Q: The target is the addiction module toxin RelE from Frankiaceae.

Target sequence: MIVDWTGEFDRWLTRAEDQGGRLLAVVVALLQALAELPARPTEESATFKRVRQARRHELWRVAHPFEPDVAVRIICWFPEDDRVVLALIGFDKKPIGDVFYASASARGEALVDAWLRRQEGGAQ

Starting minibinder: LNIAFAAVKDPEGRRFIIGEVRKEIARLEAANARNAARGDDRRYEYNERKITVLRLMLRLLEKEEAQ

A model of the two together, with the target as the first chain:
């Protein structure tokens, strides 16, 4: 798939790049996992899970559970073009239950809404 | 996929992969020169994203090489 990302994700990626080390290695591996997807997921796995709190847009999170010192998550969304995946938000700390994902899904859905508005305006 | 996680420990294998990643970046940059010339901003931006990830991968591999 083609991996695109938001301005918020780009700033987070820049911070991960500045930090380097295991954080950057895990972030790169997750971006590659998105790129290697043949299509949007239809089933959950250890790597790809639905963000159940997201009610307006089908948000997913990608994670690599085998890096014990780094708990990275990327929230992503699949536009109608099945060849594209949009990375919305990155985290490098373990999520704190349902309150965290409620906030992350609200922010992620707002980023999707903004992206869709740009696509409509970009058609101009 | 496993290149960044496995942290290629074999110096010959690591140098080969570095070479292959550099070739892919060069191919994408050449494609983007053509995309810029024809005003294909969508393909240009998508290739720039792929180049960004490949450059981060190179940074990780080249850091391991220096160690």
């Amino acid at each position: 798939m083609i991996v695109d990302w938001t301005g918020e994700f780009d700033r987070w990626l820049t911070r991960a790049e500045d930090q380097g080390g295991r954080l950057l290695a895990v972030v790169v591996a997750l971006l590659q996992a998105l790129a290697e997807l043949p299509a949007r997921p239809t089933e959950e796995s250890a790597t790809f899970k639905r963000v159940r709190q997201a009610r307006r847009h089908e948000l997913w999170r990608v994670a690599h559970p085998f890096e014990p010192d780094v708990a990275v998550r990327i929230i992503c969304w699949f536009p109608e073009d099945d060849r594209v995946v949009l990375a919305l938000i990155g985290f490098d700390k373990k999520p704190i239950g349902d309150v965290f994902y409620a906030s992350a899904s609200a922010r992620g859905e707002a980023l999707v809404d903004a992206w869709l508005r740009r696509q409509e305006g970009g058609a101009q | 996929l496993n290149i960044a996680f496995a942290a290629v420990k074999d110096p010959e294998g690591r140098r080969f992969i570095i070479g292959e990643v550099r070739k892919e970046i060069a191919r994408l940059e050449a494609a983007n020169a053509r995309n810029a010339a024809r005003g294909d901003d969508r393909r240009y931006e998508y290739n720039e994203r792929k180049i960004t990830v490949l450059r981060l991968m190179l940074r990780l591999l080249e850091k391991e090489e220096a160690q």

A: All structures and binding outcomes here are computed predictions, not measurements.

Q: What does R59K do to the binder?

A: Arg59 lies against target Glu17 and forms a salt bridge with it. The variant scores above the start and becomes the working design. Lysine keeps the bridge, and binder Phe5 gains contact with target Ala25. A shorter cation may fit here more easily.

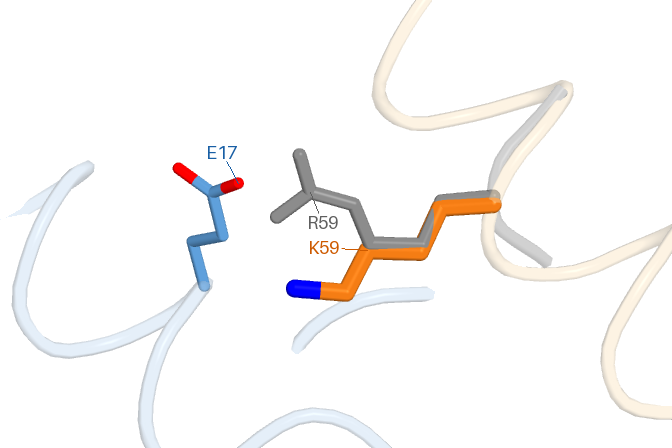
R59K beside target Glu17, with the old side chain gray, the new one orange and the target blue. Throughout, dashed lines are the polar contacts of just the one model drawn; the description keeps to bonds found in a majority of the models.

Q: What about R49L/L56F/L60E?

A: Arg49 pairs with target Asp4 and touches Trp5, while the leucines cover target Leu13, Glu17, Leu24, Ala25 and Val28. This is a far poorer predicted binder and is dropped. It has no reliable placement. Losing a salt bridge, adding bulk or burying a charge could each be responsible.

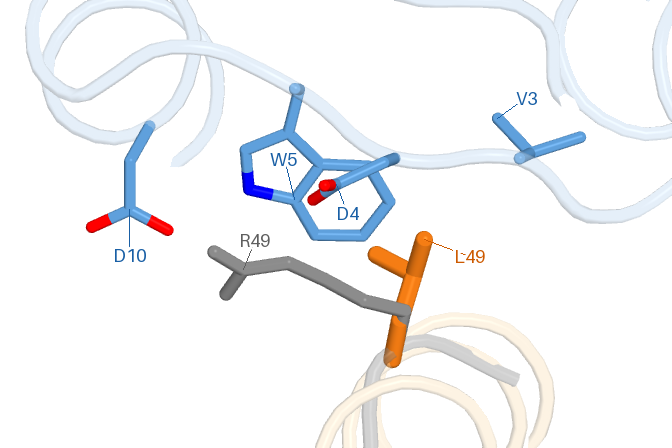
R49L laid onto the earlier pose, with target Val3, Asp4, Trp5 and Asp10.

Q: And T52D?

A: Thr52 rests on target Trp5. The replacement is predicted to impair binding severely, so threonine stays. No dependable pose emerges, perhaps because a carboxylate is costly to shield from water against an aromatic ring.

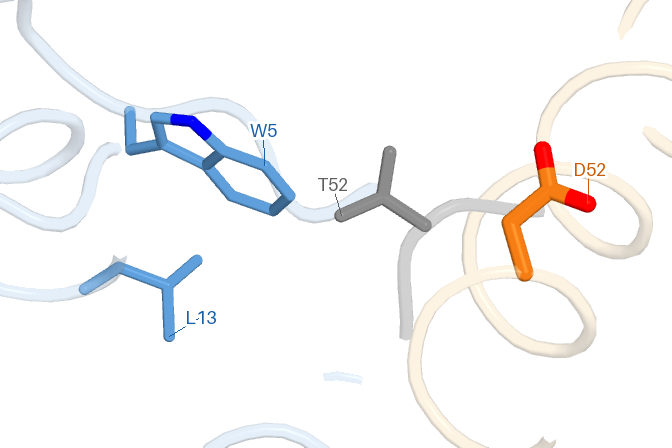
T52D with target Trp5 and Leu13.

Q: How does F5L/V53F/E64I fare?

A: Phe5 touches target Ala25, Val53 meets target Trp5, Leu31 and Gln32, and Glu64 has no steady partner. The variant is superior by the score, and all three replacements carry forward.

In a shifted pose, Leu5 contacts target Ala25, Val26, Ala29, His64 and Glu67. Phe53 sits among target Val3, Trp5, Leu31 and Ala35, and Ile64 covers target Gly21, Leu24 and Ala25. Broader nonpolar packing plausibly outweighs losing binder Arg49's salt bridge, though this variant alone cannot divide the credit.

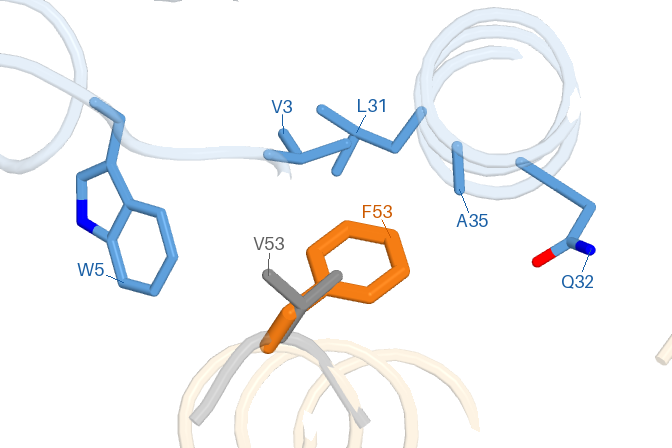
V53F, with the old binder laid onto the new pose, among target Val3, Trp5, Leu31, Gln32 and Ala35.

Q: What happens with L60I/K63N/Q67N?

A: Leu60 touches target Glu17 and Val28, and Lys63 also leans on that glutamate. Gln67 meets target Gly20 and hydrogen-bonds to the Gly21 backbone. The variant scores far below the working design and is discarded. Its position is uncertain. Earlier branching and shorter side chains may loosen this end of the binder.

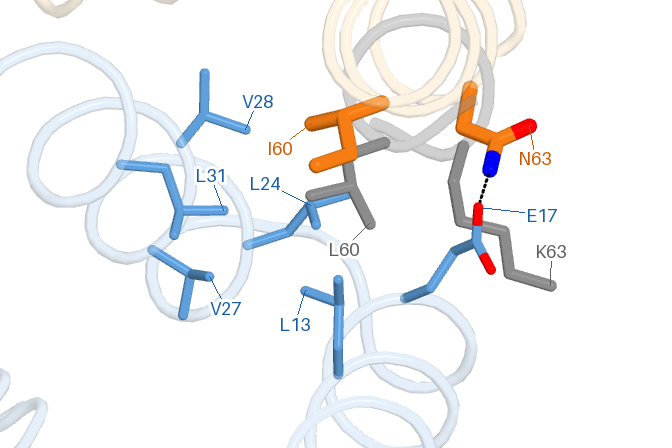
L60I/K63N with target Leu13, Glu17, Leu24, Val27, Val28 and Leu31.

Q: And R49Y?

A: Arg49 now lies against target Ile2. Tyrosine makes a poorer predicted binder and is not kept. It still touches Ile2, while binder Ile3 loses target Val28. These contacts do not clearly explain the decline.

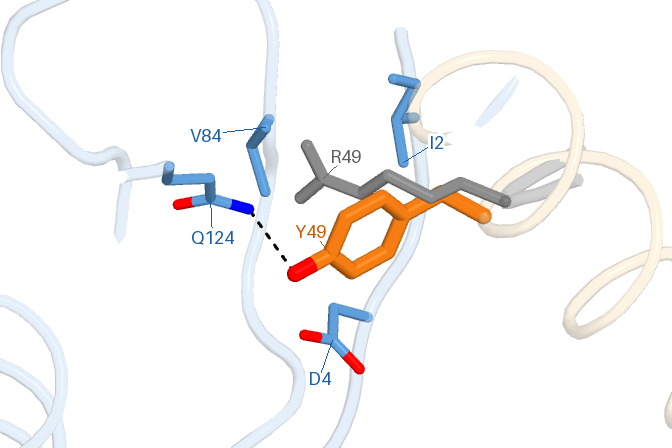
R49Y with target Ile2, Asp4, Val84 and Gln124.

Q: What comes of N2P/K9E/A30R?

A: Asn2 grazes target Gln32 and Glu36, Lys9 pairs with target Glu67 near the like-charged Arg22, and Ala30 has no stable contact. The score is about level, so the working design stands. Glu9 bridges to target Arg22 and touches Ala25, possibly trading one charge pair for another. Pro2 and Arg30 add no contacts, and binder Ile3 and Lys63 lose some packing.

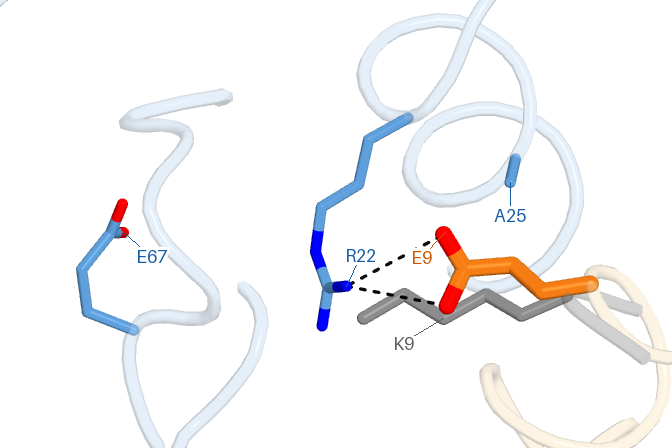
K9E with target Arg22, Ala25 and Glu67.

Q: What about A4T?

A: Ala4, in the binder's opening loop, has no lasting contact with the target. The replacement is predicted to improve binding and joins the working design. Threonine finds no steady partner either, and binder Ile3 loses target Val28, so the contacts leave the gain unexplained.

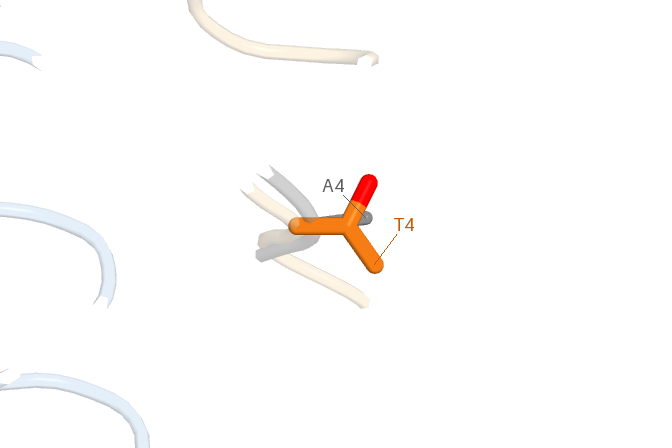
A4T, with no target residue near enough to draw.

Q: How does F53V compare?

A: Phe53 nestles against target Val3, Trp5, Leu31 and Ala35. Going back to valine is inferior by the score, so phenylalanine remains. Valine reaches only Val3 and Trp5. This isolates one of the earlier combined replacements and suggests that the large ring helps by spanning the target's strand and helix.

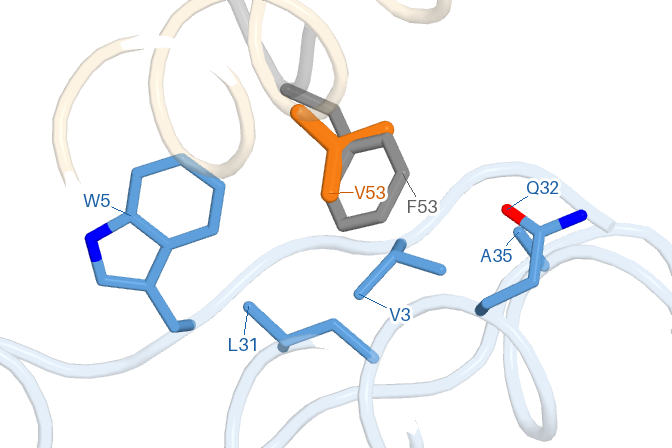
F53V with target Val3, Trp5, Leu31, Gln32 and Ala35.

Q: And K59Y?

A: Lys59 forms the salt bridge to target Glu17. Predicted binding is essentially unchanged, and lysine stays. Tyrosine lies along Glu17 and hydrogen-bonds to it, which may make up for the missing charge.

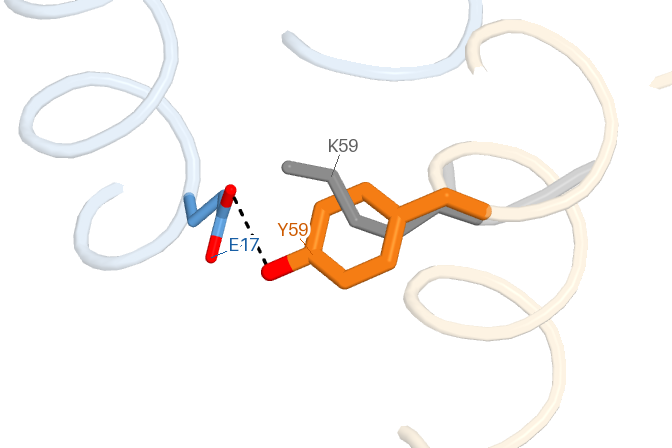
K59Y beside target Glu17.

Q: What does K50R do?

A: Lys50 only brushes target Ile2. The variant scores alongside the working design and is not adopted. Arginine makes no steady contact, as might be expected at the edge of the interface.

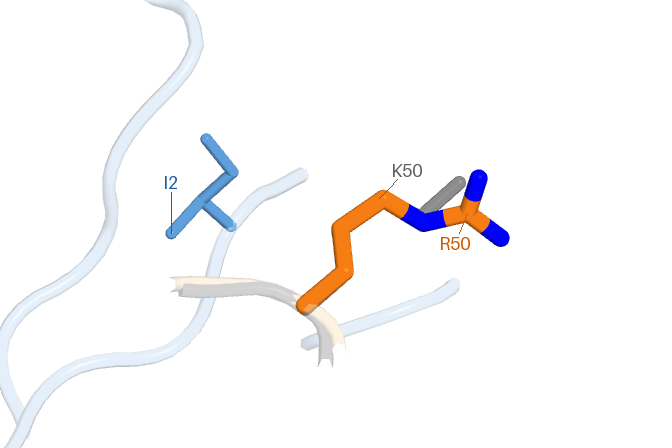
K50R near target Ile2.

Q: How about M57Q?

A: Met57 lies across target Val28, Leu31 and Gln32. This is a comparable predicted binder, and methionine is retained. Glutamine still touches Val28 and Leu31, and a new hydrogen bond to the Val28 backbone may offset the cost of its polarity.

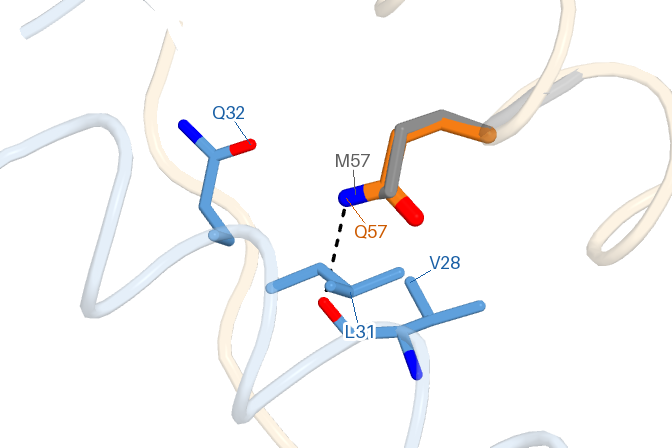
M57Q with target Val28, Leu31 and Gln32.

Q: What happens with V8F?

A: Val8, in the binder's first helix, sits against target Ala25. The variant scores far below the working design and is set aside. Phenylalanine reaches target Val28, Ala29 and Gln32 instead, while binder Ile64 loses target Gly21. The ring may be too large for valine's niche, disturbing the fit despite its new contacts.

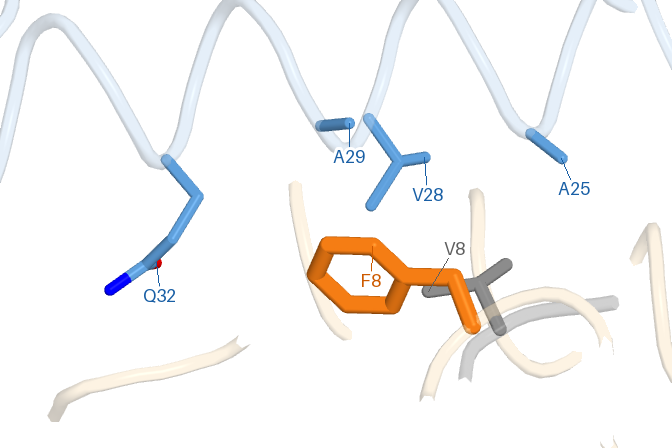
V8F with target Ala25, Val28, Ala29 and Gln32.

Q: And I64V?

A: Ile64 covers target Gly21, Leu24 and Ala25. Shortening it is predicted to impair binding, so isoleucine stays. Valine retains only Leu24, suggesting that the extra carbon is needed to reach the small glycine and alanine.

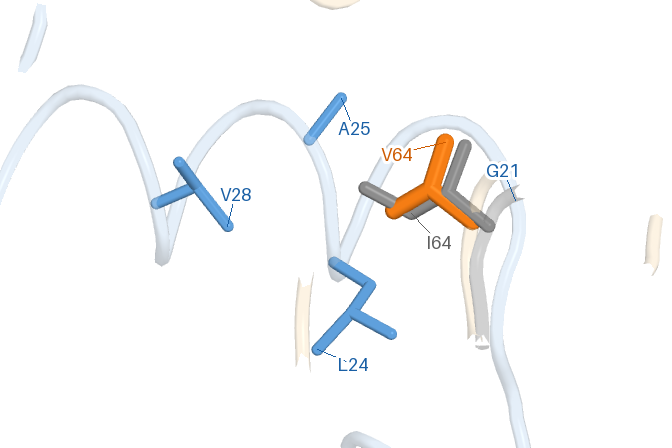
I64V with target Gly21, Leu24, Ala25 and Val28.

Q: How does I3L fare?

A: Ile3 touches target Gln32. The score hardly moves, and the working design is unchanged. Leu3 has no steady partner, but binder Leu1 now meets target Ala29 and His64, and binder Asn2 hydrogen-bonds to that histidine. The loop seems able to compensate by rearranging.

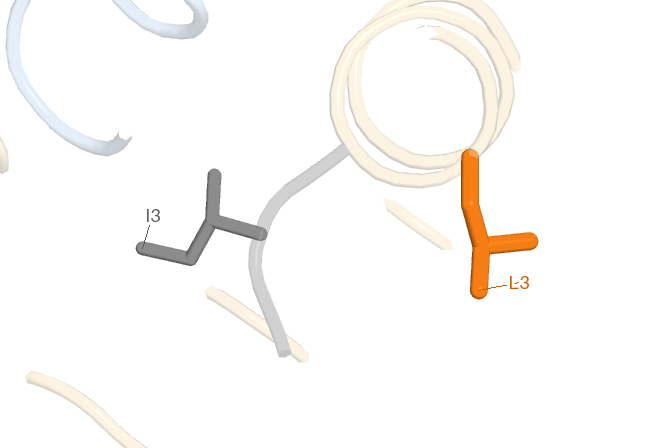
I3L, with the old binder laid onto the new pose and no target residue near enough to draw.

Q: What about V8N?

A: Val8 rests on target Ala25. Asparagine gives a much poorer predicted binder and is rejected. It only skims Ala25, and binder Leu5 loses target Ala25, Val26 and Glu67. Taken with V8F, this suggests the position needs a side chain that is both compact and nonpolar.

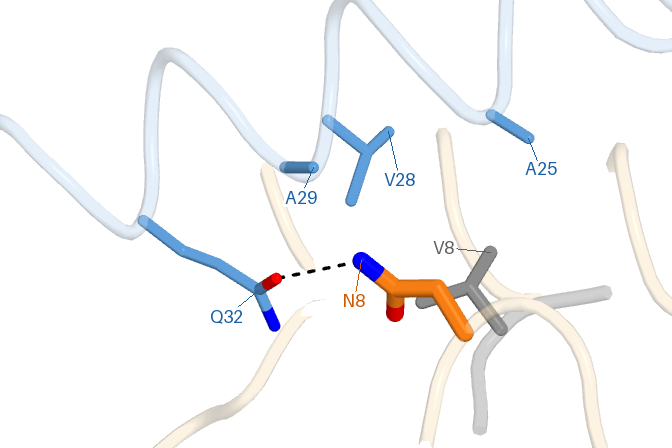
V8N with target Ala25, Val28, Ala29 and Gln32.

Q: What comes of Y46E/L56M/M57L?

A: Tyr46 touches target Ile2, Leu56 meets target Trp5 and Leu13, and Met57 spans target Val28, Leu31 and Gln32. The combination is inferior by the score and is not carried forward. Glu46 keeps its contact and adds a salt bridge to target Arg83, Met56 adds target Leu31, and Leu57 loses target Gln32. The contacts do not reveal which replacement is costly.

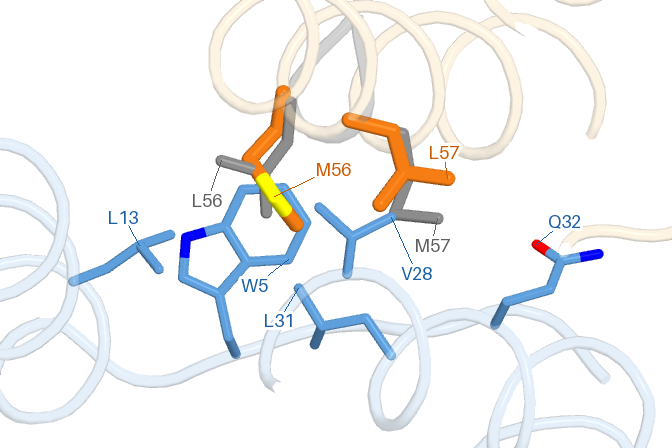
L56M/M57L with target Trp5, Leu13, Val28, Leu31 and Gln32.

Q: And Y46E/F53P/K59M?

A: Tyr46 leans on target Ile2, Phe53 contacts target Val3, Trp5, Leu31 and Ala35, and Lys59 pairs with target Glu17. Together the replacements are predicted to impair binding greatly, and none is kept. Glu46 has no stable partner, Pro53 grazes target Val3 and Trp5, and Met59 scarcely reaches Glu17. Proline removes the ring and may distort the helix, but its effect is not isolated.

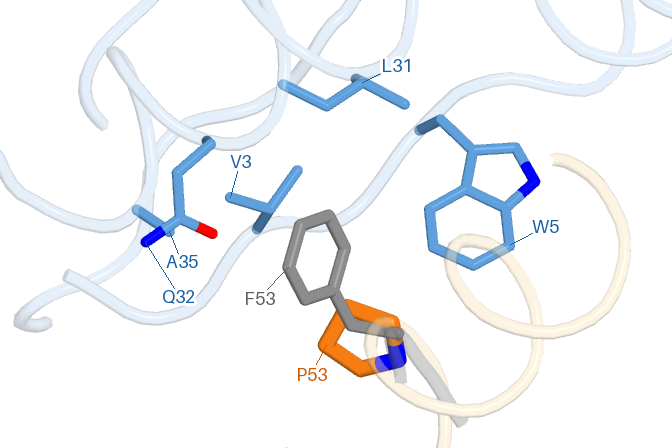
F53P with target Val3, Trp5, Leu31, Gln32 and Ala35.

Q: Which design ranks highest overall?

A: The one carrying A4T/F5L/V53F/R59K/E64I. It is a far better predicted binder than the start, with a confidently modelled interface.

Final sequence: LNITLAAVKDPEGRRFIIGEVRKEIARLEAANARNAARGDDRRYEYNERKITFLRLMLKLLEKIEAQ

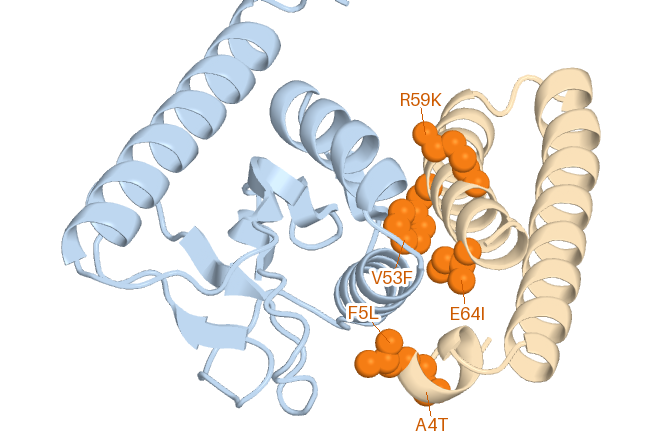
The final complex, with the target pale blue, the binder pale orange and side chains that differ from the start as orange spheres.

Q: What does this target want from a binder?

A: The predictions favor a closely fitted nonpolar face built from the binder's first and third helices. The clearest preferences are a large ring at position 53 against target Val3, Trp5, Leu31 and Ala35, a compact valine at 8 against target Ala25, and isoleucine over valine at 64. Binder Leu5, Leu56 and Leu60 complete that face, though they change only alongside other replacements.

Around it, the predictions favor a partner for target Glu17 at position 59, either lysine or tyrosine. They also prefer arginine over tyrosine at 49 and threonine over alanine at 4, for reasons the contacts leave open. Binder positions 3, 50 and 57 tolerate the single replacements tried.

The predictions argue against a negative charge at 52 beside target Trp5, against bulk or polarity at 8, and against trimming 53 or 64 to valine. Proline at 53 and glutamate at 60 are also suspect, although that evidence comes from combinations.